Substitutions in a minibinder for a DUF3168 domain-containing protein

How does a small helical protein hold on to a surface where prolines and aromatic rings lie beside charged groups and exposed backbone? Greasy patches reward side chains that shed water easily. Charges want opposite partners, and backbone polar groups want hydrogen bonds. A side chain that suits one of these neighbors may offend the next. That is the chemical problem posed by this site on a DUF3168 domain-containing protein from Acinetobacter. Every structure and every effect described here is computed, not measured: the verdicts rest on how a structure prediction model scores each interface.

The target's sequence is: MMTLSEAEKAIYQKIGQFNGVEKANLRIPNQPTVDGKPFVPPTNKLWCRVYIQYGDSQIAGIGNGPCIRDIGLISIQCFAPKNTGTIAMANLCDQWRDFLQSFGVSHLEVYKVHAPQSMDDDNFYANIVRAEFRVN

The binder, a minibinder of 86 residues, begins as: SHYRFRSLEDFVRAARELAREMGVRMSDRELRRMADNLWRLYRAQRGGASLRESFRRLSRIEREFSPGDAYAASLIYELYAFLLNQ

Predicted starting complex, target first:
Amino acid sequence: MMTLSEAEKAIYQKIGQFNGVEKANLRIPNQPTVDGKPFVPPTNKLWCRVYIQYGDSQIAGIGNGPCIRDIGLISIQCFAPKNTGTIAMANLCDQWRDFLQSFGVSHLEVYKVHAPQSMDDDNFYANIVRAEFRVN
Amino acid sequence: SHYRFRSLEDFVRAARELAREMGVRMSDRELRRMADNLWRLYRAQRGGASLRESFRRLSRIEREFSPGDAYAASLIYELYAFLLNQ
């Protein structure tokens, strides 16, 4: 049985192996930055922000109620400079989807990887890729 | 990169400085409200709030103060990291 904290650590460790953007441009909040300074989104490069959203692990049937299964969502926000075309973003999203579909972490199963969805941003051309996971 | 905040005002001062460095356009009133929300969230997390609840509240702060603004969202996440690592 994997705890939620173990799952988070394993997910972020695996995410750190992704090669589709420069390491300095793959932001996992609360992780060290490459230069020790707060992360500032680059204006002329592809970059990503990753976060995990946890499902309801405190289901109302607490105690002797139904079996609780920890589920969650890995969210990959992808950003590109505006007015630089769509091909680089499409390739990045494809790389993320391939990476997430082969997510090999013990006791954690990625069971669905969503198609990229557009995301509005004032400063960037943005898409989001999401993956649903469960922890056994 | 080593921060210690003895008061909300210390944190607000750091938030204002980082916002300026990042070029985030946020009124001083909004910035103080955002900082206050992050401060309260941090206090609750230190007081035992779950990771799931803490992330949900952080996401709500992001949506309120940085809708469609990746720079403002980065500011929020970096400021919360300051709190967590003091």
């Amino acid at each position: 049985m994997m705890t939620l904290s173990e799952a988070e650590k394993a997910i972020y460790q695996k995410i750190g192996q992704f090669n589709g953007v420069e390491k300095a441009n793959l932001r996992i909040p609360n992780q060290p930055t490459v230069d020790g300074k707060p992360f500032v989104p680059p204006t002329n490069k592809l970059w990503c922000r990753v976060y995990i959203q946890y499902g309801d692990s405190q289901i109302a049937g607490i105690g002797n109620g139904p079996c609780i299964r920890d589920i969650g969502l890995i969210s990959i926000q992808c950003f590109a400079p505006k007015n630089t075309g769509t091909i680089a973003m499409a390739n990045l999203c494809d790389q993320w989807r391939d990476f997430l579909q082969s997510f090999g972490v013990s006791h954690l199963e990625v069971y669905k990887v969503h198609a990229p969805q557009s995301m509005d941003d004032d400063n960037f051309y943005a898409n989001i890729v999401r993956a649903e996971f469960r922890v056994n | 990169s080593h921060y210690r905040f003895r008061s909300l005002e210390d944190f607000v001062r750091a938030a204002r400085e980082l916002a300026r460095e990042m070029g985030v356009r946020m009124s001083d009133r909004e910035l103080r409200r955002m900082a206050d929300n992050l401060w309260r969230l941090y206090r609750a997390q230190r007081g035992g709030a779950s990771l799931r609840e803490s992330f949900r509240r952080l996401s709500r702060i992001e949506r309120e103060f940085s809708p469609g603004d990746a720079y403002a969202a980065s500011l929020i996440y970096e400021l919360y990291a300051f709190l967590l690592n003091q």

In the starting model, the binder's helix 4 supplies much of the contact. Its A70 sits against the target's W47, F79 and F124, Y71 against P41, N123 and F124, and E78 pairs with R27. Helix 1 brings L18 to P38 and M22 to V40, while helix 3 places R52 and F55 along the strand residues from Y51 to Y54. This design is the first parent sequence. Each variant is compared with the parent sequence of its moment, and only a predicted improvement replaces it.

Problem: Can you tell me whether the Y71D variant is better, worse or the same as the parent sequence for binding the target?
Solution: Much worse, by prediction, so Y71 stays. In the parent, this helix 4 tyrosine lies against the target's P41, N123 and F124. With aspartate the model finds no pose it trusts, so new contacts cannot be read. A likely reason is that a small, charged side chain is a poor substitute for an aromatic ring beside proline and phenylalanine.

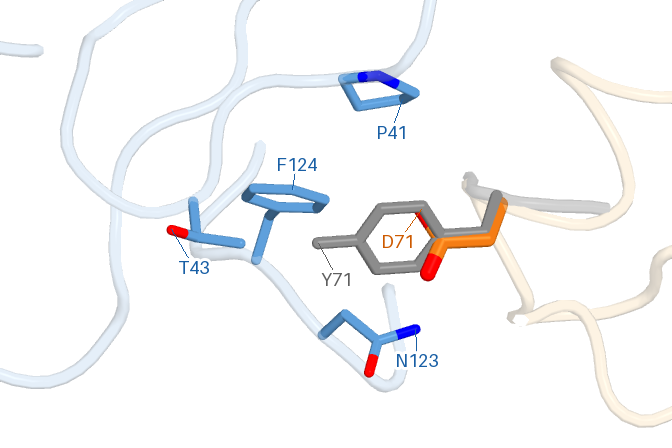
Y71D laid onto the parent's pose, with the old side chain in gray, the new one in orange and the target's P41, T43, N123 and F124 in blue. Here and below, any dashes link polar atoms that lie close in one sampled model; the description keeps to bonds found in a majority of the models.

Problem: Estimate whether L18E improves, impairs or maintains binding.
Solution: It likely impairs binding, and the predicted loss is large; the parent sequence is unchanged. L18, on the binder's helix 1, rests on the target's P38. The glutamate variant has no reliable modelled pose. Putting a negative charge where a greasy side chain met a proline probably costs more than it returns.

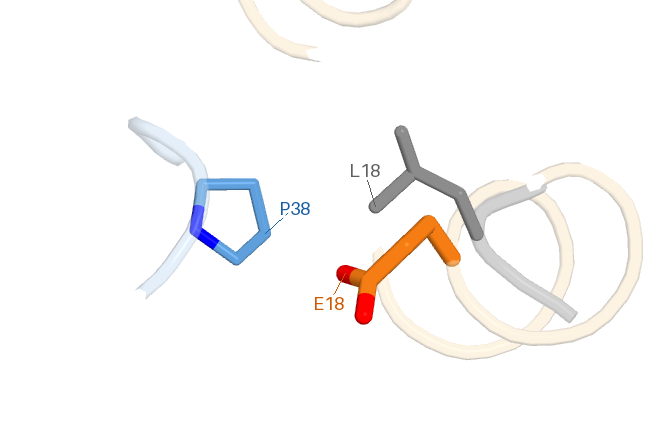
L18E near the target's P38.

Problem: If A73K were the only difference from the parent sequence, would binding remain the same?
Solution: No, it would be expected to decrease, and by a large margin. The substitution is not kept. A73 is a small helix 4 residue that only grazes the target's R49; K73 makes just a slight contact with Q77 instead. Elsewhere the binder loses A70's backbone hydrogen bond to R49 and the contacts of A81 and N85 with N30. Perhaps the longer side chain is simply too big for this close-fitting stretch.

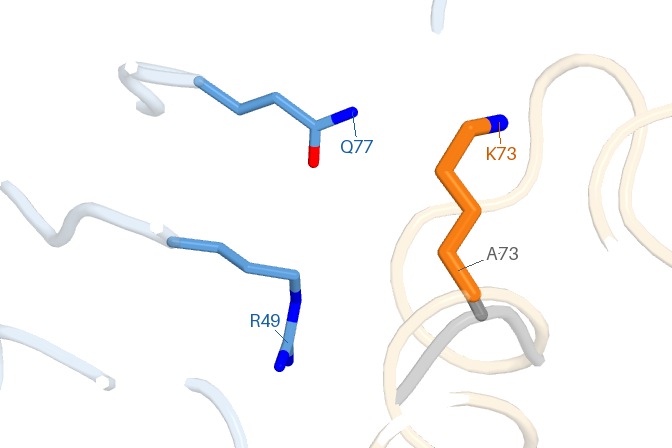
A73K near the target's R49 and Q77.

Problem: Say whether G68H and E78D, made together, raise binding.
Solution: They don't; the pair is predicted to lower it greatly, and neither is carried forward. G68, in the loop before helix 4, shares a backbone-to-backbone hydrogen bond with the target's D122. H68 keeps that bond and adds contact with D120. On helix 4, D78 keeps E78's salt bridge with R27, its contact with P38 and F39, and its hydrogen bond to F39's backbone. A70's backbone bond to R49 does disappear, but the contacts do not clearly explain so large a drop, and the pair cannot say which substitution matters more.

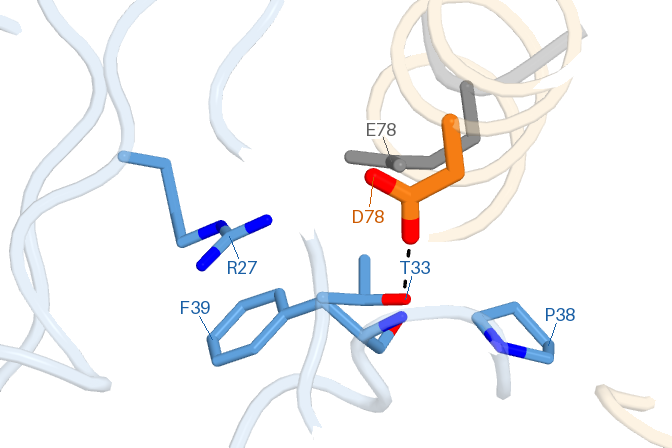
E78D near the target's R27, T33, P38 and F39.

Problem: Imagine a version of this binder that differs from the parent sequence only by R52Q and A81R. How would its affinity for the target compare?
Solution: Higher predicted affinity than the reference, so both substitutions enter the parent sequence. On helix 3, R52 touches Y54 and hydrogen-bonds to the backbone of G55; Q52 gives up that bond, keeps Y54 and reaches L4. Near the end of helix 4, A81 touches only N30. R81 touches N30 and Q31 and hydrogen-bonds to Q31's backbone, although it lies close to the like-charged R27. The longer, polar arginine may gain enough from this loop to outweigh that repulsion, but the two changes arrive together and their shares are unknown.

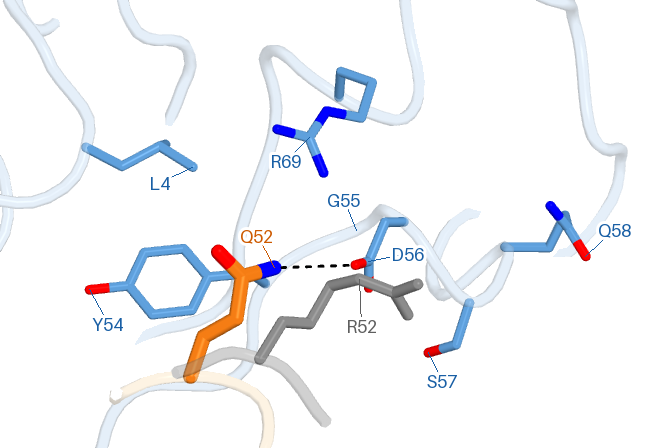
R52Q near the target's L4, Y54 and G55.

Problem: Describe the binding consequence of the E78D variant, now made alone in the new parent sequence.
Solution: Decline, and a large one by prediction, so E78 remains. D78 still touches the target's P38 and F39 and still hydrogen-bonds to F39's backbone, but the salt bridge with R27 is gone. R81 gains a hydrogen bond to K37's backbone, which does not make up the difference. Aspartate carries the same charge on a shorter side chain, and that lost length is the probable fault.

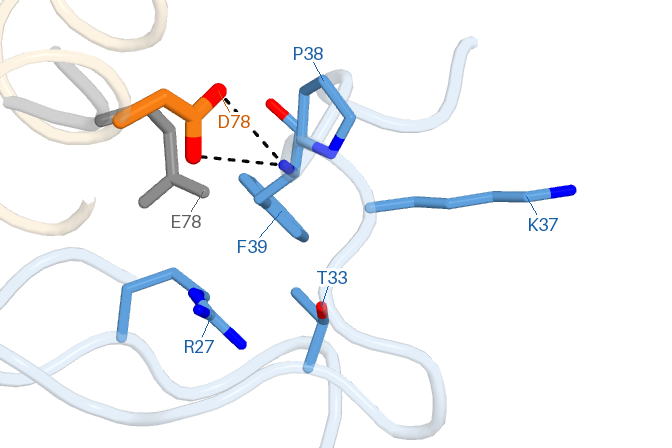
E78D near the target's R27, K37, P38 and F39.

Problem: Is the variant carrying D69N and R81K better, worse or the same as the parent sequence for binding the target?
Solution: Much worse, according to the model, and both positions revert. D69, in the loop before helix 4, lies near the like-charged D122 of the target; N69 removes that charge but makes only light contact. K81 keeps Q31 but loses N30 and the hydrogen bond to Q31's backbone. M22 also leaves V40, and F82 leaves P38. Lysine's positive charge alone apparently does not replace arginine here, though the paired change leaves the blame shared.

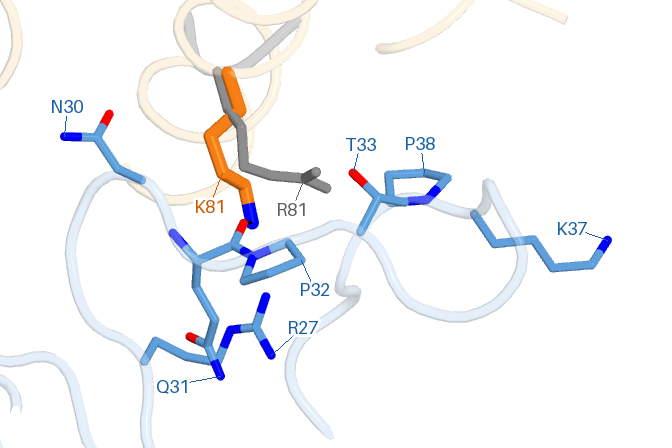
R81K near the target's R27, N30, Q31 and K37.

Problem: Estimate whether A70K together with Y71I improves, impairs or maintains binding.
Solution: The pair likely impairs binding, with a large predicted loss, and is dropped. A70 fits against the target's W47, F79 and F124, and its backbone hydrogen-bonds to D121. Beside it, Y71 touches V40, P41, N123 and F124. No dependable pose emerges for the variant. A long, charged lysine among aromatic residues is a plausible culprit, but the effect of isoleucine cannot be separated from it.

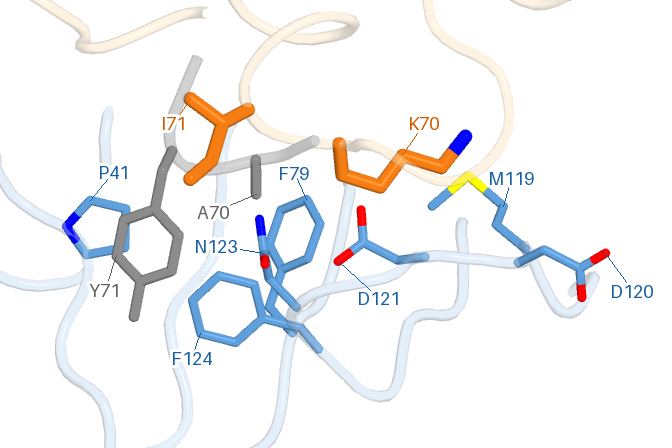
A70K and Y71I near the target's P41, F79, D121, N123 and F124.

Problem: If D69Y and R81Y were the only differences from the parent sequence, would binding remain the same?
Solution: No, it would be predicted to decrease sharply, so the parent sequence stands. D69 sits near the target's D122, and R81 holds N30 and Q31. With a tyrosine at each position the model settles on no trustworthy arrangement. Two bulky rings may be hard to fit into these places, but which one does the harm is not resolved.

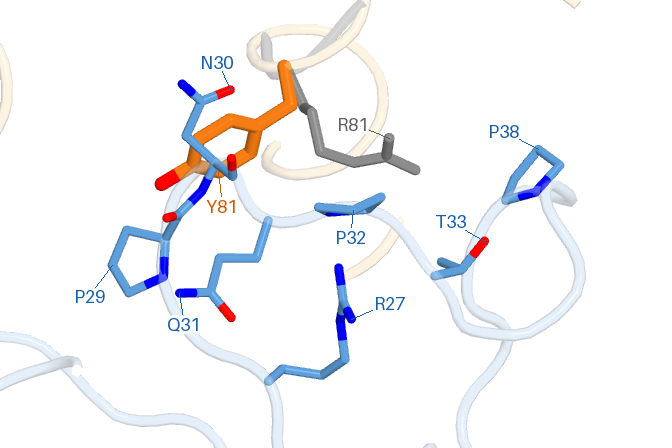
R81Y laid onto the parent's pose, near the target's R27, N30 and Q31.

Problem: Say whether Y71D combined with R81A raises binding.
Solution: It doesn't; it is predicted to lower it greatly, and neither substitution is kept. Y71 lies on V40, P41, N123 and F124, while R81 holds the N30 and Q31 loop. The modelled pose is again too uncertain to interpret. Y71D alone was also predicted to do great harm, which fits the idea that a charge is unwelcome among these nonpolar neighbors. What R81A adds stays unknown.

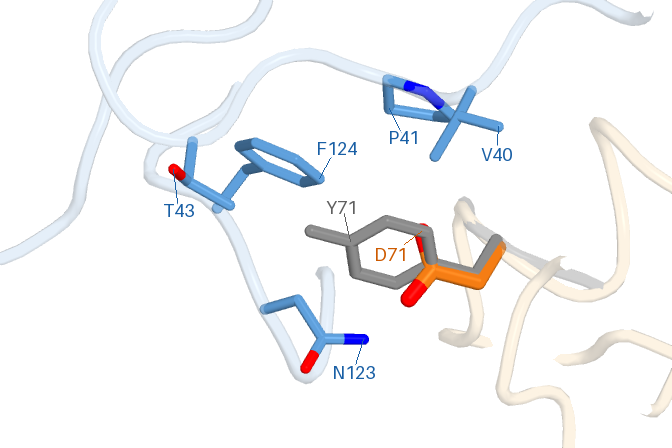
Y71D laid onto the parent's pose, near the target's V40, P41, N123 and F124.

Problem: Imagine a version that differs from the parent sequence only by F55S. How would its affinity for the target compare?
Solution: Higher predicted affinity than the reference, and S55 joins the parent sequence. In the current parent, helix 3's F55 touches the target's P29. S55 instead hydrogen-bonds to the backbone of I52 and touches Y54, while neighboring L51 now reaches L4 and Y54. A small polar side chain may suit this exposed strand backbone better than a large ring, and may leave more room for L51.

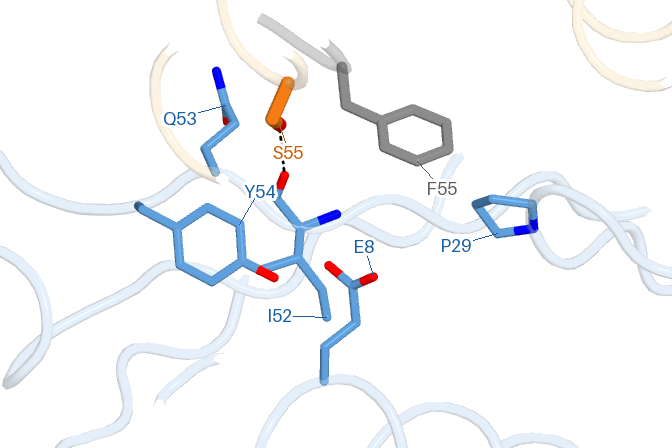
F55S near the target's P29, I52 and Y54.

Problem: Describe the binding consequence of the variant carrying E62F and Y71W.
Solution: Decline, again large by prediction, so both are discarded. E62, on helix 3, only brushes the target's Q77, and F62 finds no lasting partner. W71 keeps V40, P41 and N123 but loses F124. S74 also gives up its hydrogen bond to F39's backbone. Tryptophan is aromatic too, so a ring by itself may not be enough at 71; its larger size could be the trouble, though E62F clouds the reading.

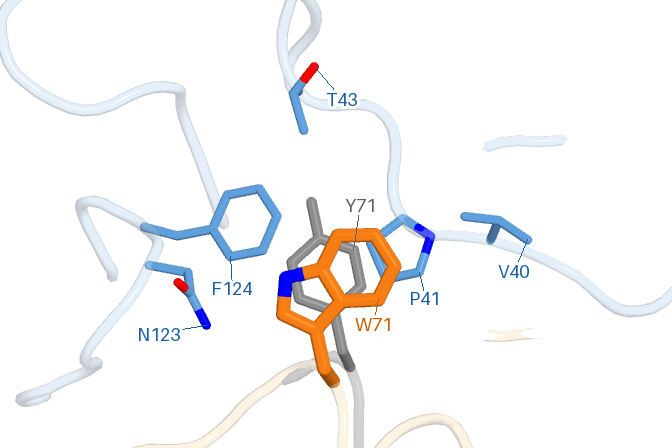
Y71W near the target's V40, P41, N123 and F124.

Problem: Is the variant with D69N and R81I better, worse or the same as the parent sequence for binding the target?
Solution: Worse, by prediction, and the parent sequence is kept. N69 gains a backbone hydrogen bond to the target's D121. I81, however, touches only P29, giving up N30, Q31 and the hydrogen bond to Q31's backbone. A greasy side chain cannot replace arginine's polar contacts, which probably contributes, although D69N is present as well.

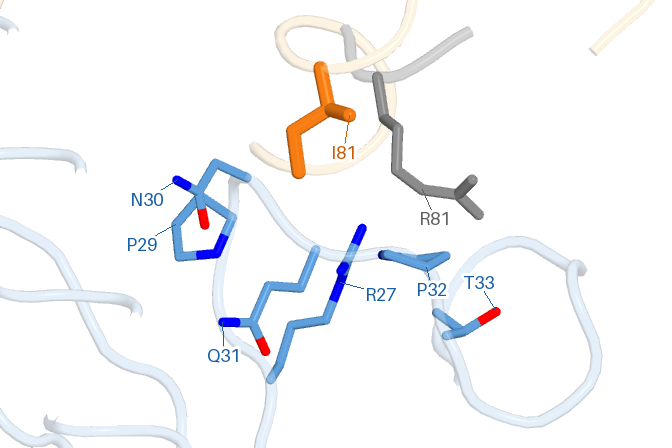
R81I near the target's R27, P29, N30 and Q31.

Problem: Estimate whether G68Q improves, impairs or maintains binding.
Solution: It likely impairs binding, so G68 stays. Q68 keeps the backbone-to-backbone hydrogen bond with the target's D122 and even adds contact with D120. The listed contacts therefore do not explain the predicted loss. One possibility is that this loop has little room for a side chain.

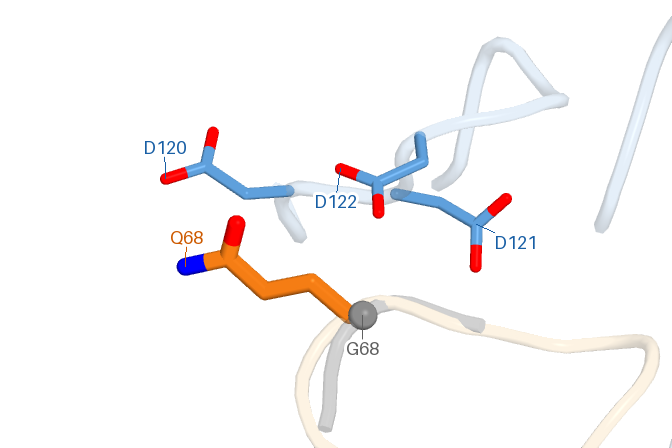
G68Q near the target's D120, D121 and D122.

Problem: If A73E and S74M were the only differences from the parent sequence, would binding remain the same?
Solution: No, it would be expected to decrease greatly, and neither is adopted. E73 forms a salt bridge with the target's R49 and hydrogen-bonds to Q77. M74 spreads over R27, F39, P41, W47 and R49, but loses S74's hydrogen bond to F39's backbone. Meanwhile E78 no longer touches P38 or F39. Larger side chains here may disturb their neighbors more than their own contacts repay.

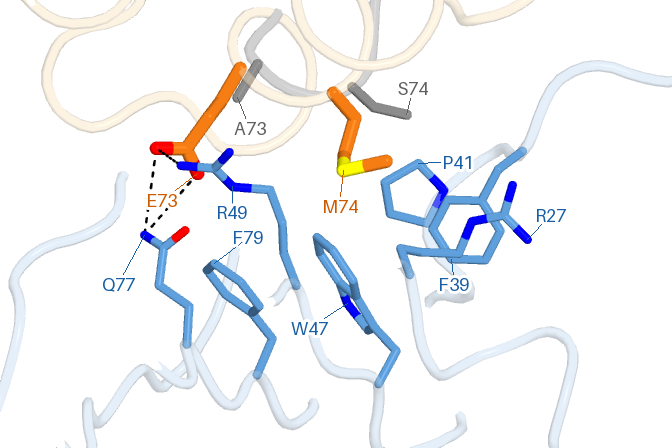
A73E and S74M near the target's R27, F39, P41, W47, R49 and Q77.

Problem: Say whether R63Y and S74D, made together, raise binding.
Solution: They don't; the pair is predicted to lower it greatly, and the parent sequence holds. R63, on helix 3, has no steady contact with the target. S74 touches P41 and hydrogen-bonds to F39's backbone. The variant's pose is too unsure to show what replaces this. A charge at 74 beside proline may be unfavorable, but R63Y cannot be excluded as a cause.

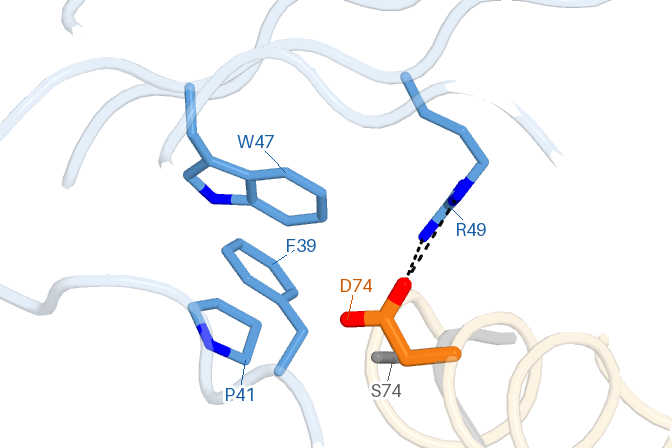
S74D near the target's F39, P41, W47 and R49.

The best design overall is therefore the start plus R52Q, A81R and F55S. It is predicted to bind better than the start, with a confidently modelled interface, though whether it really binds is unknown. Its sequence is: SHYRFRSLEDFVRAARELAREMGVRMSDRELRRMADNLWRLYRAQRGGASLQESSRRLSRIEREFSPGDAYAASLIYELYRFLLNQ

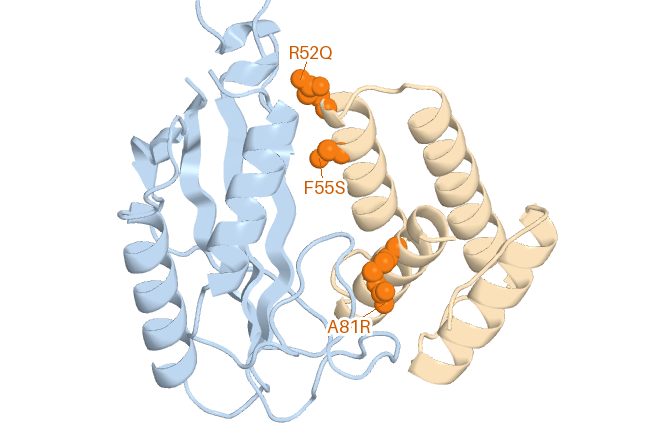
The whole final complex, with the target in pale blue, the binder in pale orange and the side chains that differ from the start as orange spheres.

What, then, does this target want from a binder? On helix 4, the predictions favor tyrosine at 71, against V40, P41, N123 and F124. Aspartate alone fails there, while isoleucine and tryptophan were tried only alongside other changes. They favor small residues at 70, 73 and 74, where every larger or charged replacement tried scores far worse, though only A73K was tested alone. At 78 they favor glutamate, whose length and charge suit R27 and whose hydrogen bond reaches F39's backbone; the shorter aspartate is best avoided. At 81 arginine looks best for the N30 and Q31 loop, but every test there came with another change.

On helix 1, a greasy residue at 18 suits P38, and a negative charge does not. On helix 3, a small polar serine at 55 suits the strand backbone, while glutamine at 52 is promising but never isolated. In the loop, glycine at 68 is favored, since even a side chain that adds contact is predicted to hurt. Aspartate at 69 is kept, despite its like-charged neighbor, because no variant replacing it scores better. The wider lesson is that added contacts, even a new salt bridge, do not guarantee a better predicted interface: a substitution must also leave its neighbors' contacts intact.